# Side-chain changes in a nanobody designed against a Pseudomonas acyl carrier protein

A methionine on a helix of the target, the *Pseudomonas* acyl carrier protein, lay beneath three aliphatic side chains of the starting nanobody. Nearby, an acidic stretch ran from a helix into a loop. All structures and binding outcomes described here were computed, and none rests on a measurement.

Target sequence: MPARNSIDSSSKESMRAAIEIKVREVVSEVSGEDVRKVRLDSSLVSLDCEDNVEEIADAIQDEFDLDQIDDDVVEGWRTVGDICRYVLKYP

Starting nanobody: QVQLVESGGGLVQPGRSLRLSCAASGYTLGRSRQAWYRQAPGKQRELVASIIGKNVTVYADSVKGRFTISRDNGKNTVYLQMNSLKPEDTAVYYCNVVELNYWGQGTQVTVSS

Folding the sequences together gives this model.
Amino acid sequence: MPARNSIDSSSKESMRAAIEIKVREVVSEVSGEDVRKVRLDSSLVSLDCEDNVEEIADAIQDEFDLDQIDDDVVEGWRTVGDICRYVLKYP
Amino acid sequence: QVQLVESGGGLVQPGRSLRLSCAASGYTLGRSRQAWYRQAPGKQRELVASIIGKNVTVYADSVKGRFTISRDNGKNTVYLQMNSLKPEDTAVYYCNVVELNYWGQGTQVTVSS
Repeated sequence: MPARNSIDSSSKESMRAAIEIKVREVVSEVSGEDVRKVRLDSSLVSLDCEDNVEEIADAIQDEFDLDQIDDDVVEGWRTVGDICRYVLKYP
Repeated sequence: QVQLVESGGGLVQPGRSLRLSCAASGYTLGRSRQAWYRQAPGKQRELVASIIGKNVTVYADSVKGRFTISRDNGKNTVYLQMNSLKPEDTAVYYCNVVELNYWGQGTQVTVSS
């Protein structure tokens, strides 16, 4: 049976980092902004993403194999980090 | 009852390849996240690879470029393709459904000249 420290904070941080990288890439692709300007605290409005937020949600659903994200959740996203936190908690 | 069964381990010479399989029963893998971990004698268990999205994978630095995690939803099975095996890869390999903390019993991989 697995040792008690096999799912430690290091493994969780690696998975979180991968989620963050992919979310930033999706936002960069949809917004047209350079990924280096797409940070977790970046505002979706500042990235000119307010007209594209549903396209971002669709891409996130596809990349991470998620069920359709409720409109209320998508409408509540303000920063790139909000998206990352949603994906991290899923399922 | 959820079961994860690893297979495909064995004794191989350095430079050879193995493919590990983790077949799930009682649970559908397609919307969950899976990982392979390994544990060598006297060492802590370490993450080897994880699949957390369609094109979102994580690899330990020591295996990048040599190992590939994949999933076949039709067979409800996750795989670890291990190429260019080294003696340092010797360990028991476990598959895991990440958020649910379900674990298999492990499969031994031994890489020895």

Residues were numbered sequentially along each chain, without an antibody numbering scheme. Changed residues belong to the nanobody, and their contact partners to the target. Each mutant was made from, and compared with, the running best, initially the starting design.

## CDR1 and the acidic stretch

In Arg33→Tyr/Val56→Arg, the original CDR1 arginine had hydrogen-bonded to the backbone of Val87 and Tyr90, and the CDR2 valine had packed against Ala18, Lys22 and Phe64. Predicted affinity fell sharply. No reliable complex emerged, possibly because a long cation suited the largely apolar site beside target Lys22 poorly.

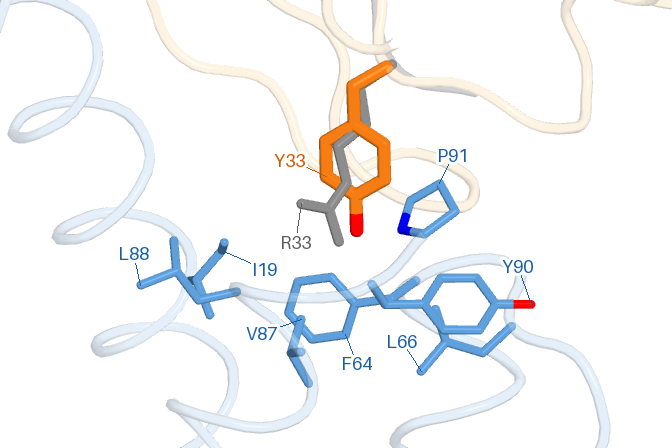
Arg33→Tyr superimposed near target Val87 and Tyr90, with the old side chain gray, the new one orange and target residues blue. Here and below, any dashes link polar atoms that lie close in one sampled model; a bond that most other predictions lack is treated as absent in the text.

Asn55→Arg replaced a CDR2 residue that only grazed Lys22 and Glu63. The mutant was inferior by the score. Arg55 formed salt bridges with Asp62 and Glu63, but proximity to the like charge of target Lys22 may have offset them.

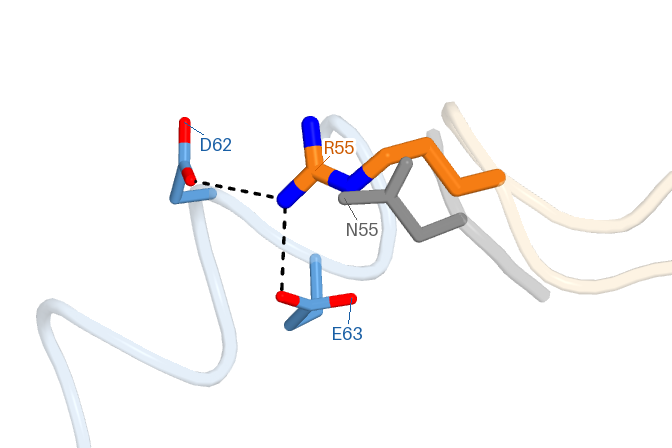
Asn55→Arg with target Asp62 and Glu63.

Arg33→Tyr/Gly53→Asn/Val56→Thr/Asn101→Asp altered the same arginine and valine, along with residues lightly touching Glu63–Asp65 (Gly53) and Ile7 (Asn101). A large predicted loss followed. Without a dependable pose, no single change could be blamed.

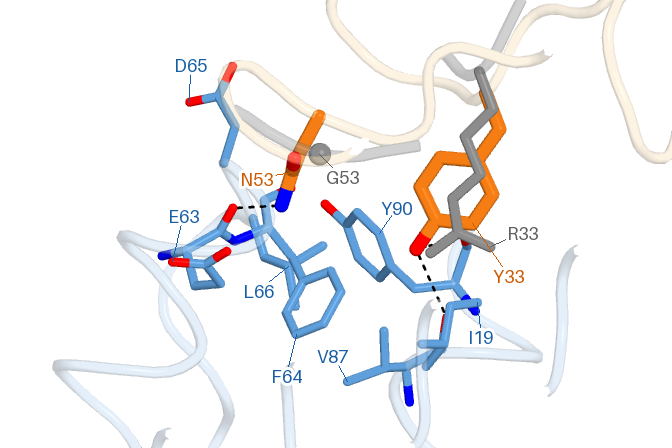
Arg33→Tyr and Gly53→Asn near target Glu63–Leu66 and Val87.

Gly30→Tyr/Arg33→Tyr exchanged a marginal contact with Asp65 and the arginine's backbone hydrogen bonds for aromatic rings. This was a poorer predicted binder. Tyr33 packed on Met15, but Tyr30 found no stable partner, and nanobody Lys54 lost its backbone hydrogen bond to Glu63. The new packing apparently did not repay the lost bonds.

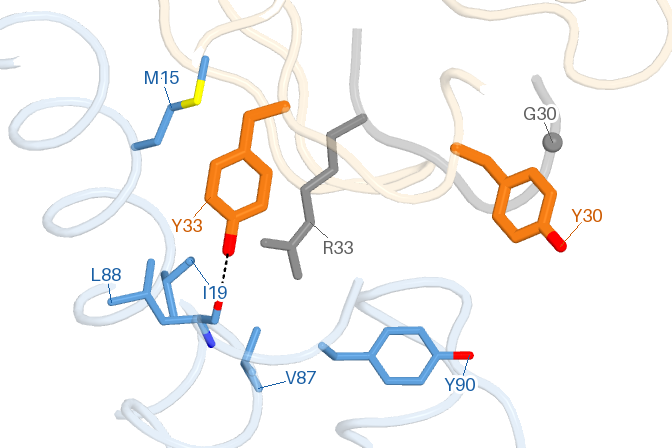
Gly30→Tyr and Arg33→Tyr with target Met15, Ile19 and Val87.

Arg31→Thr removed a salt bridge to Asp67. Predicted affinity was essentially unchanged, and the mutant was not retained. Thr31 made no lasting contact, suggesting that the bridge had contributed little.

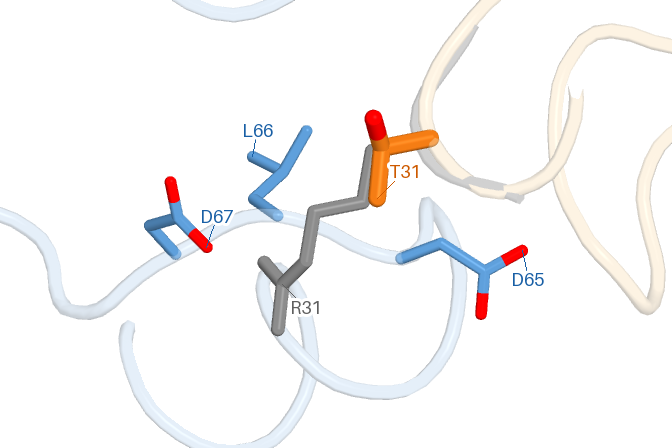
Arg31→Thr beside target Asp65–Asp67.

## The hydrophobic patch under CDR2

Gly30→Arg/Arg31→Gly/Arg33→Trp/Ile52→Val combined three of these CDR1 positions with a CDR2 isoleucine that rested on Met15 and Ile19. The mutant scored level with the running best, which was kept. Arg30 took over the Asp67 salt bridge and hydrogen-bonded to the Asp65 and Leu66 backbone, while Trp33 and Val52 both packed on Met15 and Ile19. Nanobody Val98 left Met15, so gains and losses may have cancelled.

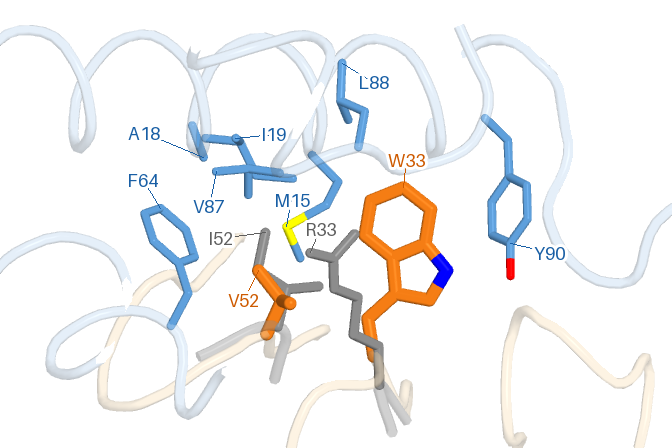
Arg33→Trp and Ile52→Val over target Met15 and Ile19.

Ser50→Arg/Ile52→Tyr enlarged two neighbors of target Met15, the serine barely in contact and the isoleucine packed against it. Predicted affinity decreased greatly. The complex could not be placed with confidence, perhaps because the patch had no room for the added bulk and charge.

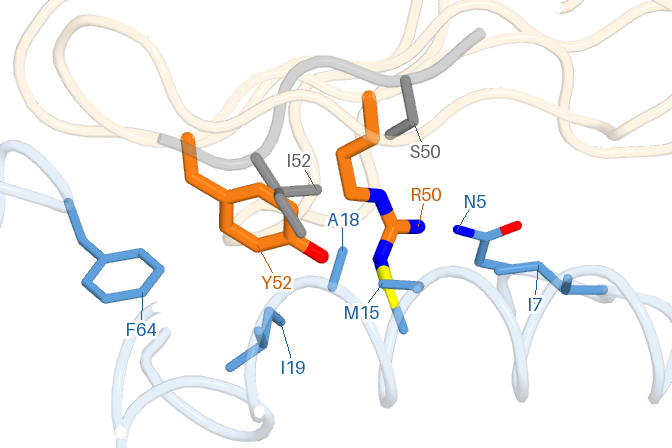
Ser50→Arg and Ile52→Tyr near target Met15, Ile19 and Phe64.

Gly30→Asp/Ile52→Phe/Asn55→Arg/Val56→Thr changed the aliphatic residues on Met15 and Ala18 and two residues at the fringe of the acidic stretch. It proved far inferior by the score. No credible pose remained; crowding at position 52 and repulsion between nanobody Asp30 and target Asp65 were both plausible causes.

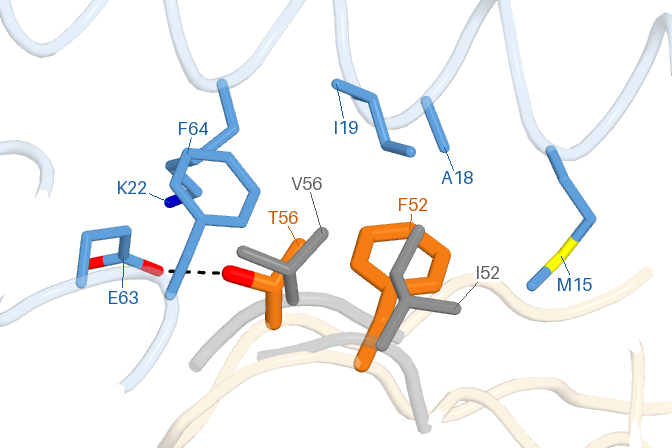
Ile52→Phe and Val56→Thr near target Met15, Ala18 and Lys22.

In Ile52→Tyr/Val58→Arg/Asn96→Asp/Val98→Ile, the original Ile52 and CDR3 Val98 had packed on Met15, Val58 had packed on Ser14, and Asn96 had brushed Ile7. The result was a much poorer predicted binder. As in the earlier mutants with a ring at position 52, the binding mode was unresolved, although the accompanying changes obscured the cause.

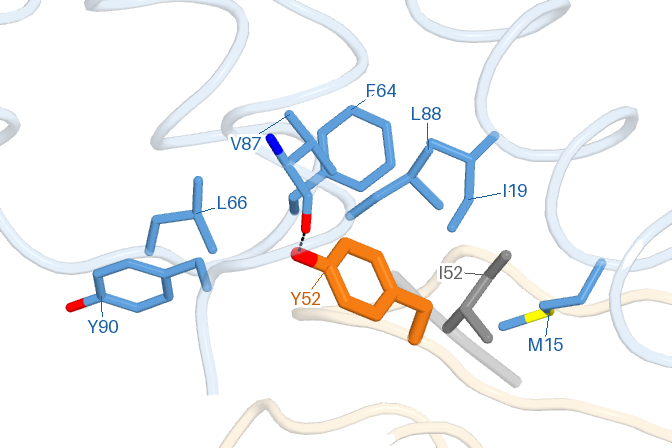
Ile52→Tyr among target Met15, Ile19, Phe64 and Val87.

Ile52→Val alone trimmed one carbon from the side chain on Met15 and Ile19. Predicted affinity rose, and the mutant became the running best. Val52 kept both contacts, while nanobody Ser50 reached Met15 and Asn55 and Val56 engaged Glu63. The smaller residue probably let CDR2 settle closer, although nanobody Arg71 lost its salt bridge to Asp65.

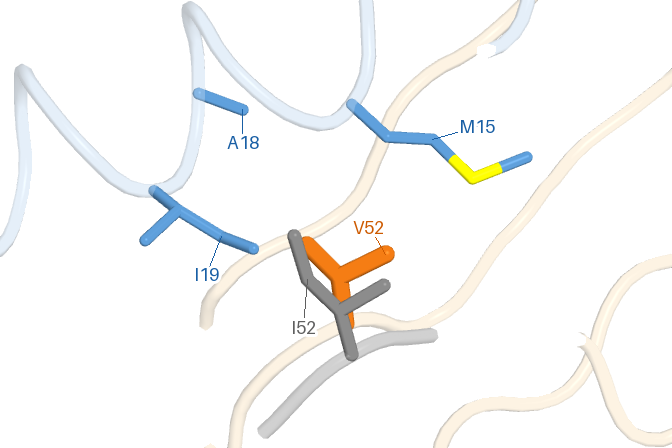
Ile52→Val with target Met15, Ala18 and Ile19.

## The rim from Glu63 to Pro91

Gly30→Lys placed a cation where glycine had scarcely touched Asp65. Predicted affinity decreased. Lys30 lay against Asp65 without forming a salt bridge, and nanobody Leu47 and Ser50 lost their packing on Met15. With its neighbor Arg31 already paired to Asp67, a second positive charge may have had little to offer.

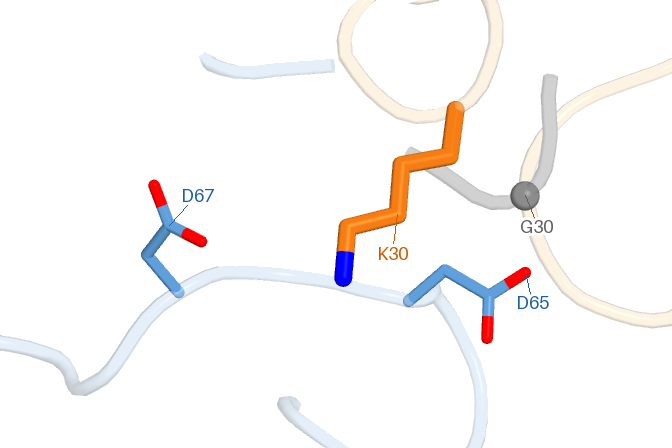
Gly30→Lys with target Asp65 and Asp67.

Arg31→Gly/Arg33→Asp/Gly53→Tyr/Val56→Met removed the arginines bound to Asp67 and the Val87 backbone, and enlarged two residues adjoining Glu63 and Phe64. The predicted loss was large. The model gave no trustworthy pose, possibly reflecting crowding in CDR2 or an acid placed near apolar surface.

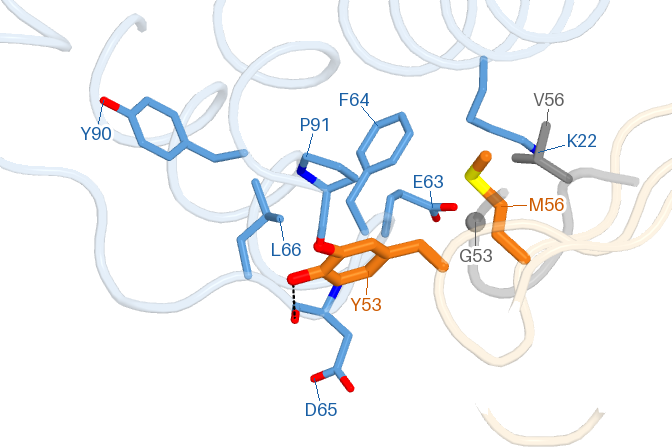
Gly53→Tyr and Val56→Met near target Lys22, Glu63 and Phe64.

Gly53→Thr/Glu99→Tyr replaced a glycine skirting Glu63 and Phe64 and a CDR3 glutamate packed on Pro91. Predicted affinity fell. Thr53 hydrogen-bonded to Glu63 and Tyr99 stayed on Pro91, but the pose shifted, and nanobody Lys54 and Asn55 lost their backbone hydrogen bonds to Glu63. A side chain at position 53 may have pushed the loop out of register.

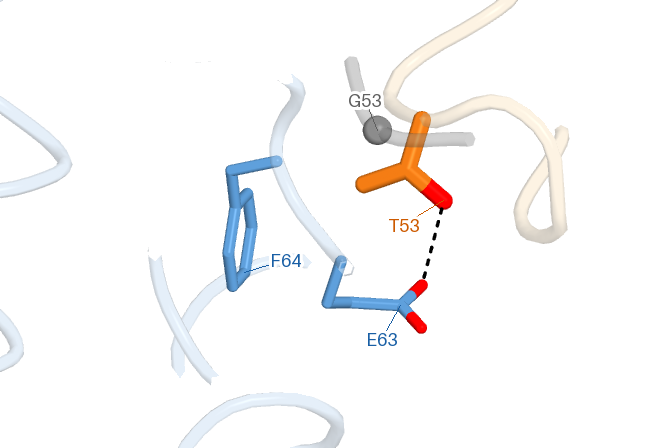
Gly53→Thr with target Glu63 and Phe64.

Arg33→His/Ser50→Pro/Lys54→Arg/Val56→Ile changed residues contacting, respectively, Val87, Met15, the Asp62–Glu63 pair and the surface around Ala18. By the score, the mutant was markedly inferior. No convincing complex was obtained; proline may have distorted the strand entering CDR2, but its effect was not isolated.

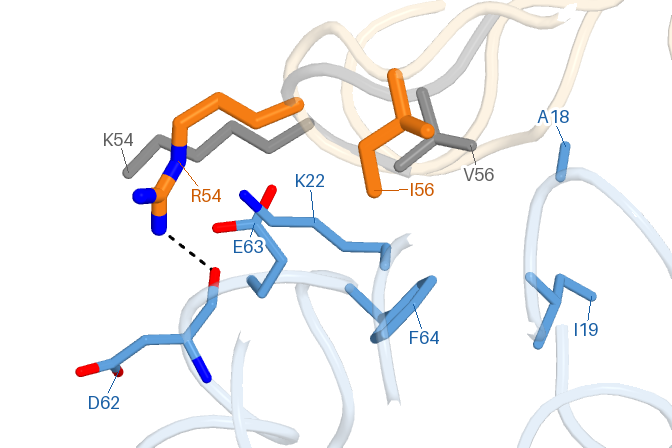
Lys54→Arg and Val56→Ile near target Ala18, Asp62 and Glu63.

## Where the loops meet the helix and the target's tail

Tyr27→Phe/Arg31→Gly/Arg33→Ile/Asn55→Asp replaced a tyrosine with no steady contact, the arginines bound to Asp67 and Val87, and an asparagine whose backbone bonded to Glu63. Predicted affinity increased, and all four changes were carried forward. Ile33 packed on Met15, Gly31 formed a backbone hydrogen bond with Asp65, and Asp55 paired with Lys22 despite lying close to Glu63. Phe27 remained unengaged. Better apolar coverage and charge matching probably helped, though the credit could not be divided.

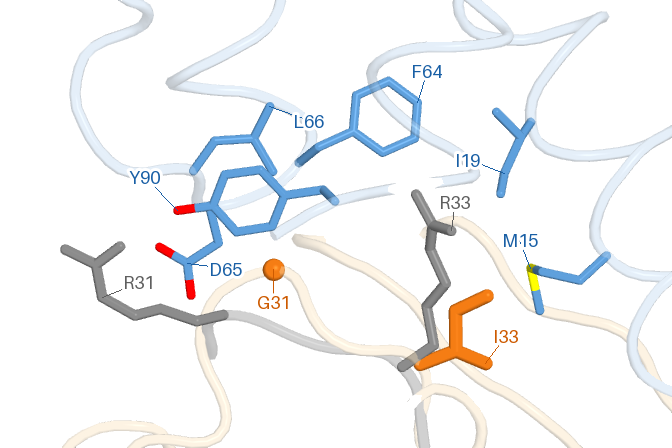
Arg31→Gly and Arg33→Ile, superimposed, with target Met15, Ile19 and Asp65.

Gly30→Lys/Glu99→Gln altered residues that now made only glancing contacts, the glycine with Phe64 and Asp65 and the glutamate with Tyr90. A predicted gain made this the running best. Lys30 formed a salt bridge with Asp67 and Gln99 hydrogen-bonded to the Tyr90 backbone, although Gly31 lost its bond to Asp65. Removal of nanobody Arg31 had plausibly freed Asp67 for the lysine, but the glutamine could also account for the gain.

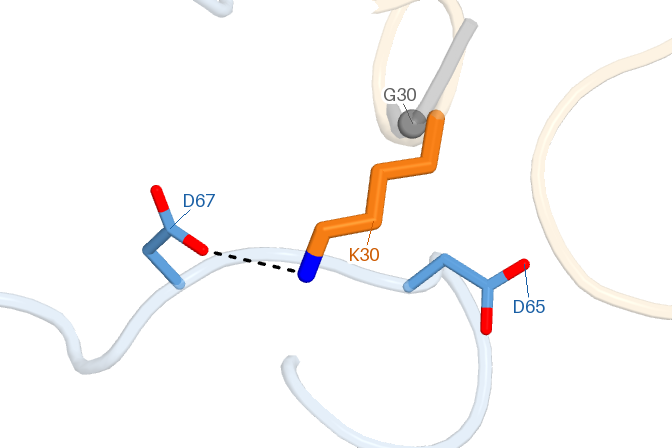
Gly30→Lys beside target Asp65 and Asp67.

Gly31→Val/Val52→Tyr/Lys54→Asn/Val58→Phe changed a glycine near Phe64–Leu66 and Tyr90, two valines sharing Met15, and the lysine bound to Asp62 and Glu63. Predicted affinity fell steeply. Tyr52 extended to Leu66, Val87 and Pro91, Val31 met Tyr90, and Phe58 kept only Ser14. Asn54 barely engaged the target, and nanobody Asp55 parted from Lys22. The extra packing seemingly could not replace these polar anchors.

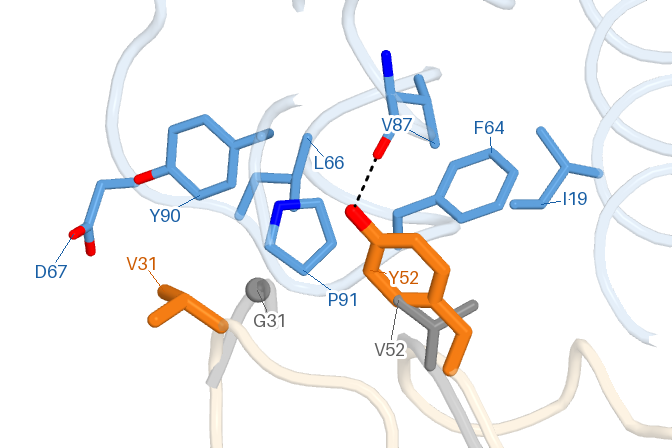
Gly31→Val and Val52→Tyr with target Phe64, Leu66, Val87 and Tyr90.

In Phe27→Leu/Ile33→Leu/Gly53→Arg/Val56→Arg, Phe27 had by then rested on Pro91, Ile33 on Met15, and Val56 on Ala18, Ile19, Lys22 and Phe64, with Gly53 skirting Glu63–Asp65. The mutant was a far poorer predicted binder. Its pose was undetermined, perhaps because two arginines could not fit where small residues had sat.

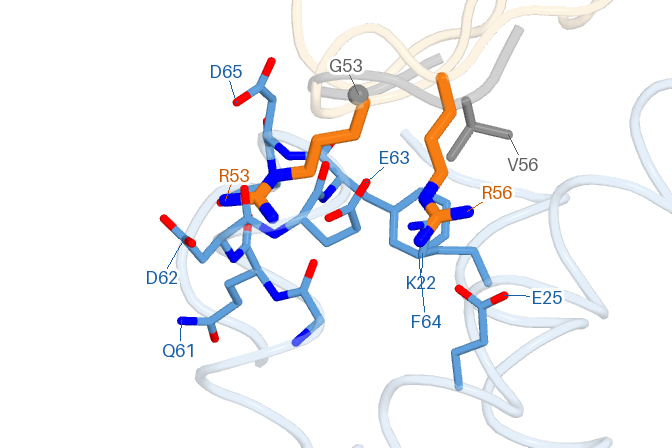
Gly53→Arg and Val56→Arg superimposed near target Lys22 and Asp62–Asp65.

## The interface as a whole

The best design carried Tyr27→Phe/Gly30→Lys/Arg31→Gly/Arg33→Ile/Ile52→Val/Asn55→Asp/Glu99→Gln. It was a far better predicted binder than the start, with an interface modelled at moderate confidence.

Final nanobody: QVQLVESGGGLVQPGRSLRLSCAASGFTLKGSIQAWYRQAPGKQRELVASIVGKDVTVYADSVKGRFTISRDNGKNTVYLQMNSLKPEDTAVYYCNVVQLNYWGQGTQVTVSS

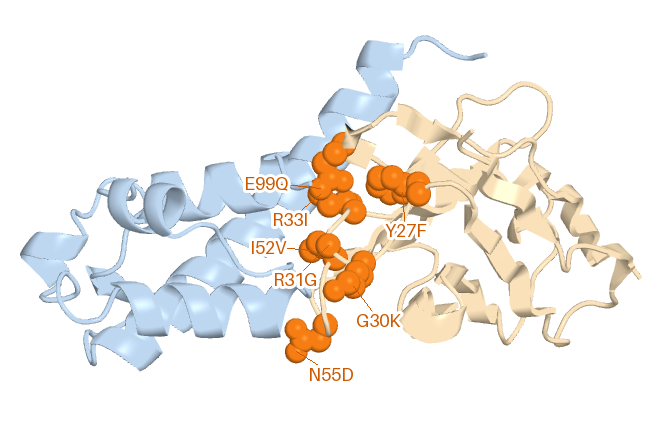
The final complex, with the target pale blue, the nanobody pale orange and side chains differing from the start as orange spheres.

The predictions favored compact aliphatic side chains at nanobody positions 33, 52, 56 and 58, covering target Met15, Ala18, Ile19 and Phe64. Only Ile52→Val gave a predicted gain on its own. Around this core, the favored design matched charges individually: nanobody Lys54 to Asp62, Asp55 to Lys22, Arg71 to Asp65, and Lys30, with glycine beside it, to Asp67. Nanobody Lys54 and Gln99 also hydrogen-bonded to the backbone of target Glu63 and Tyr90, respectively.

The predictions disfavored arginine at nanobody position 55 and lysine at 30 alongside Arg31, so added positive charge was not enough, even on this acidic surface. Every mutant with a ring at position 52, or a replacement for Gly53 or Val56, was also a predicted loss. Those changes always came with others, but they are best avoided, leaving CDR2 small where it lies closest to the target.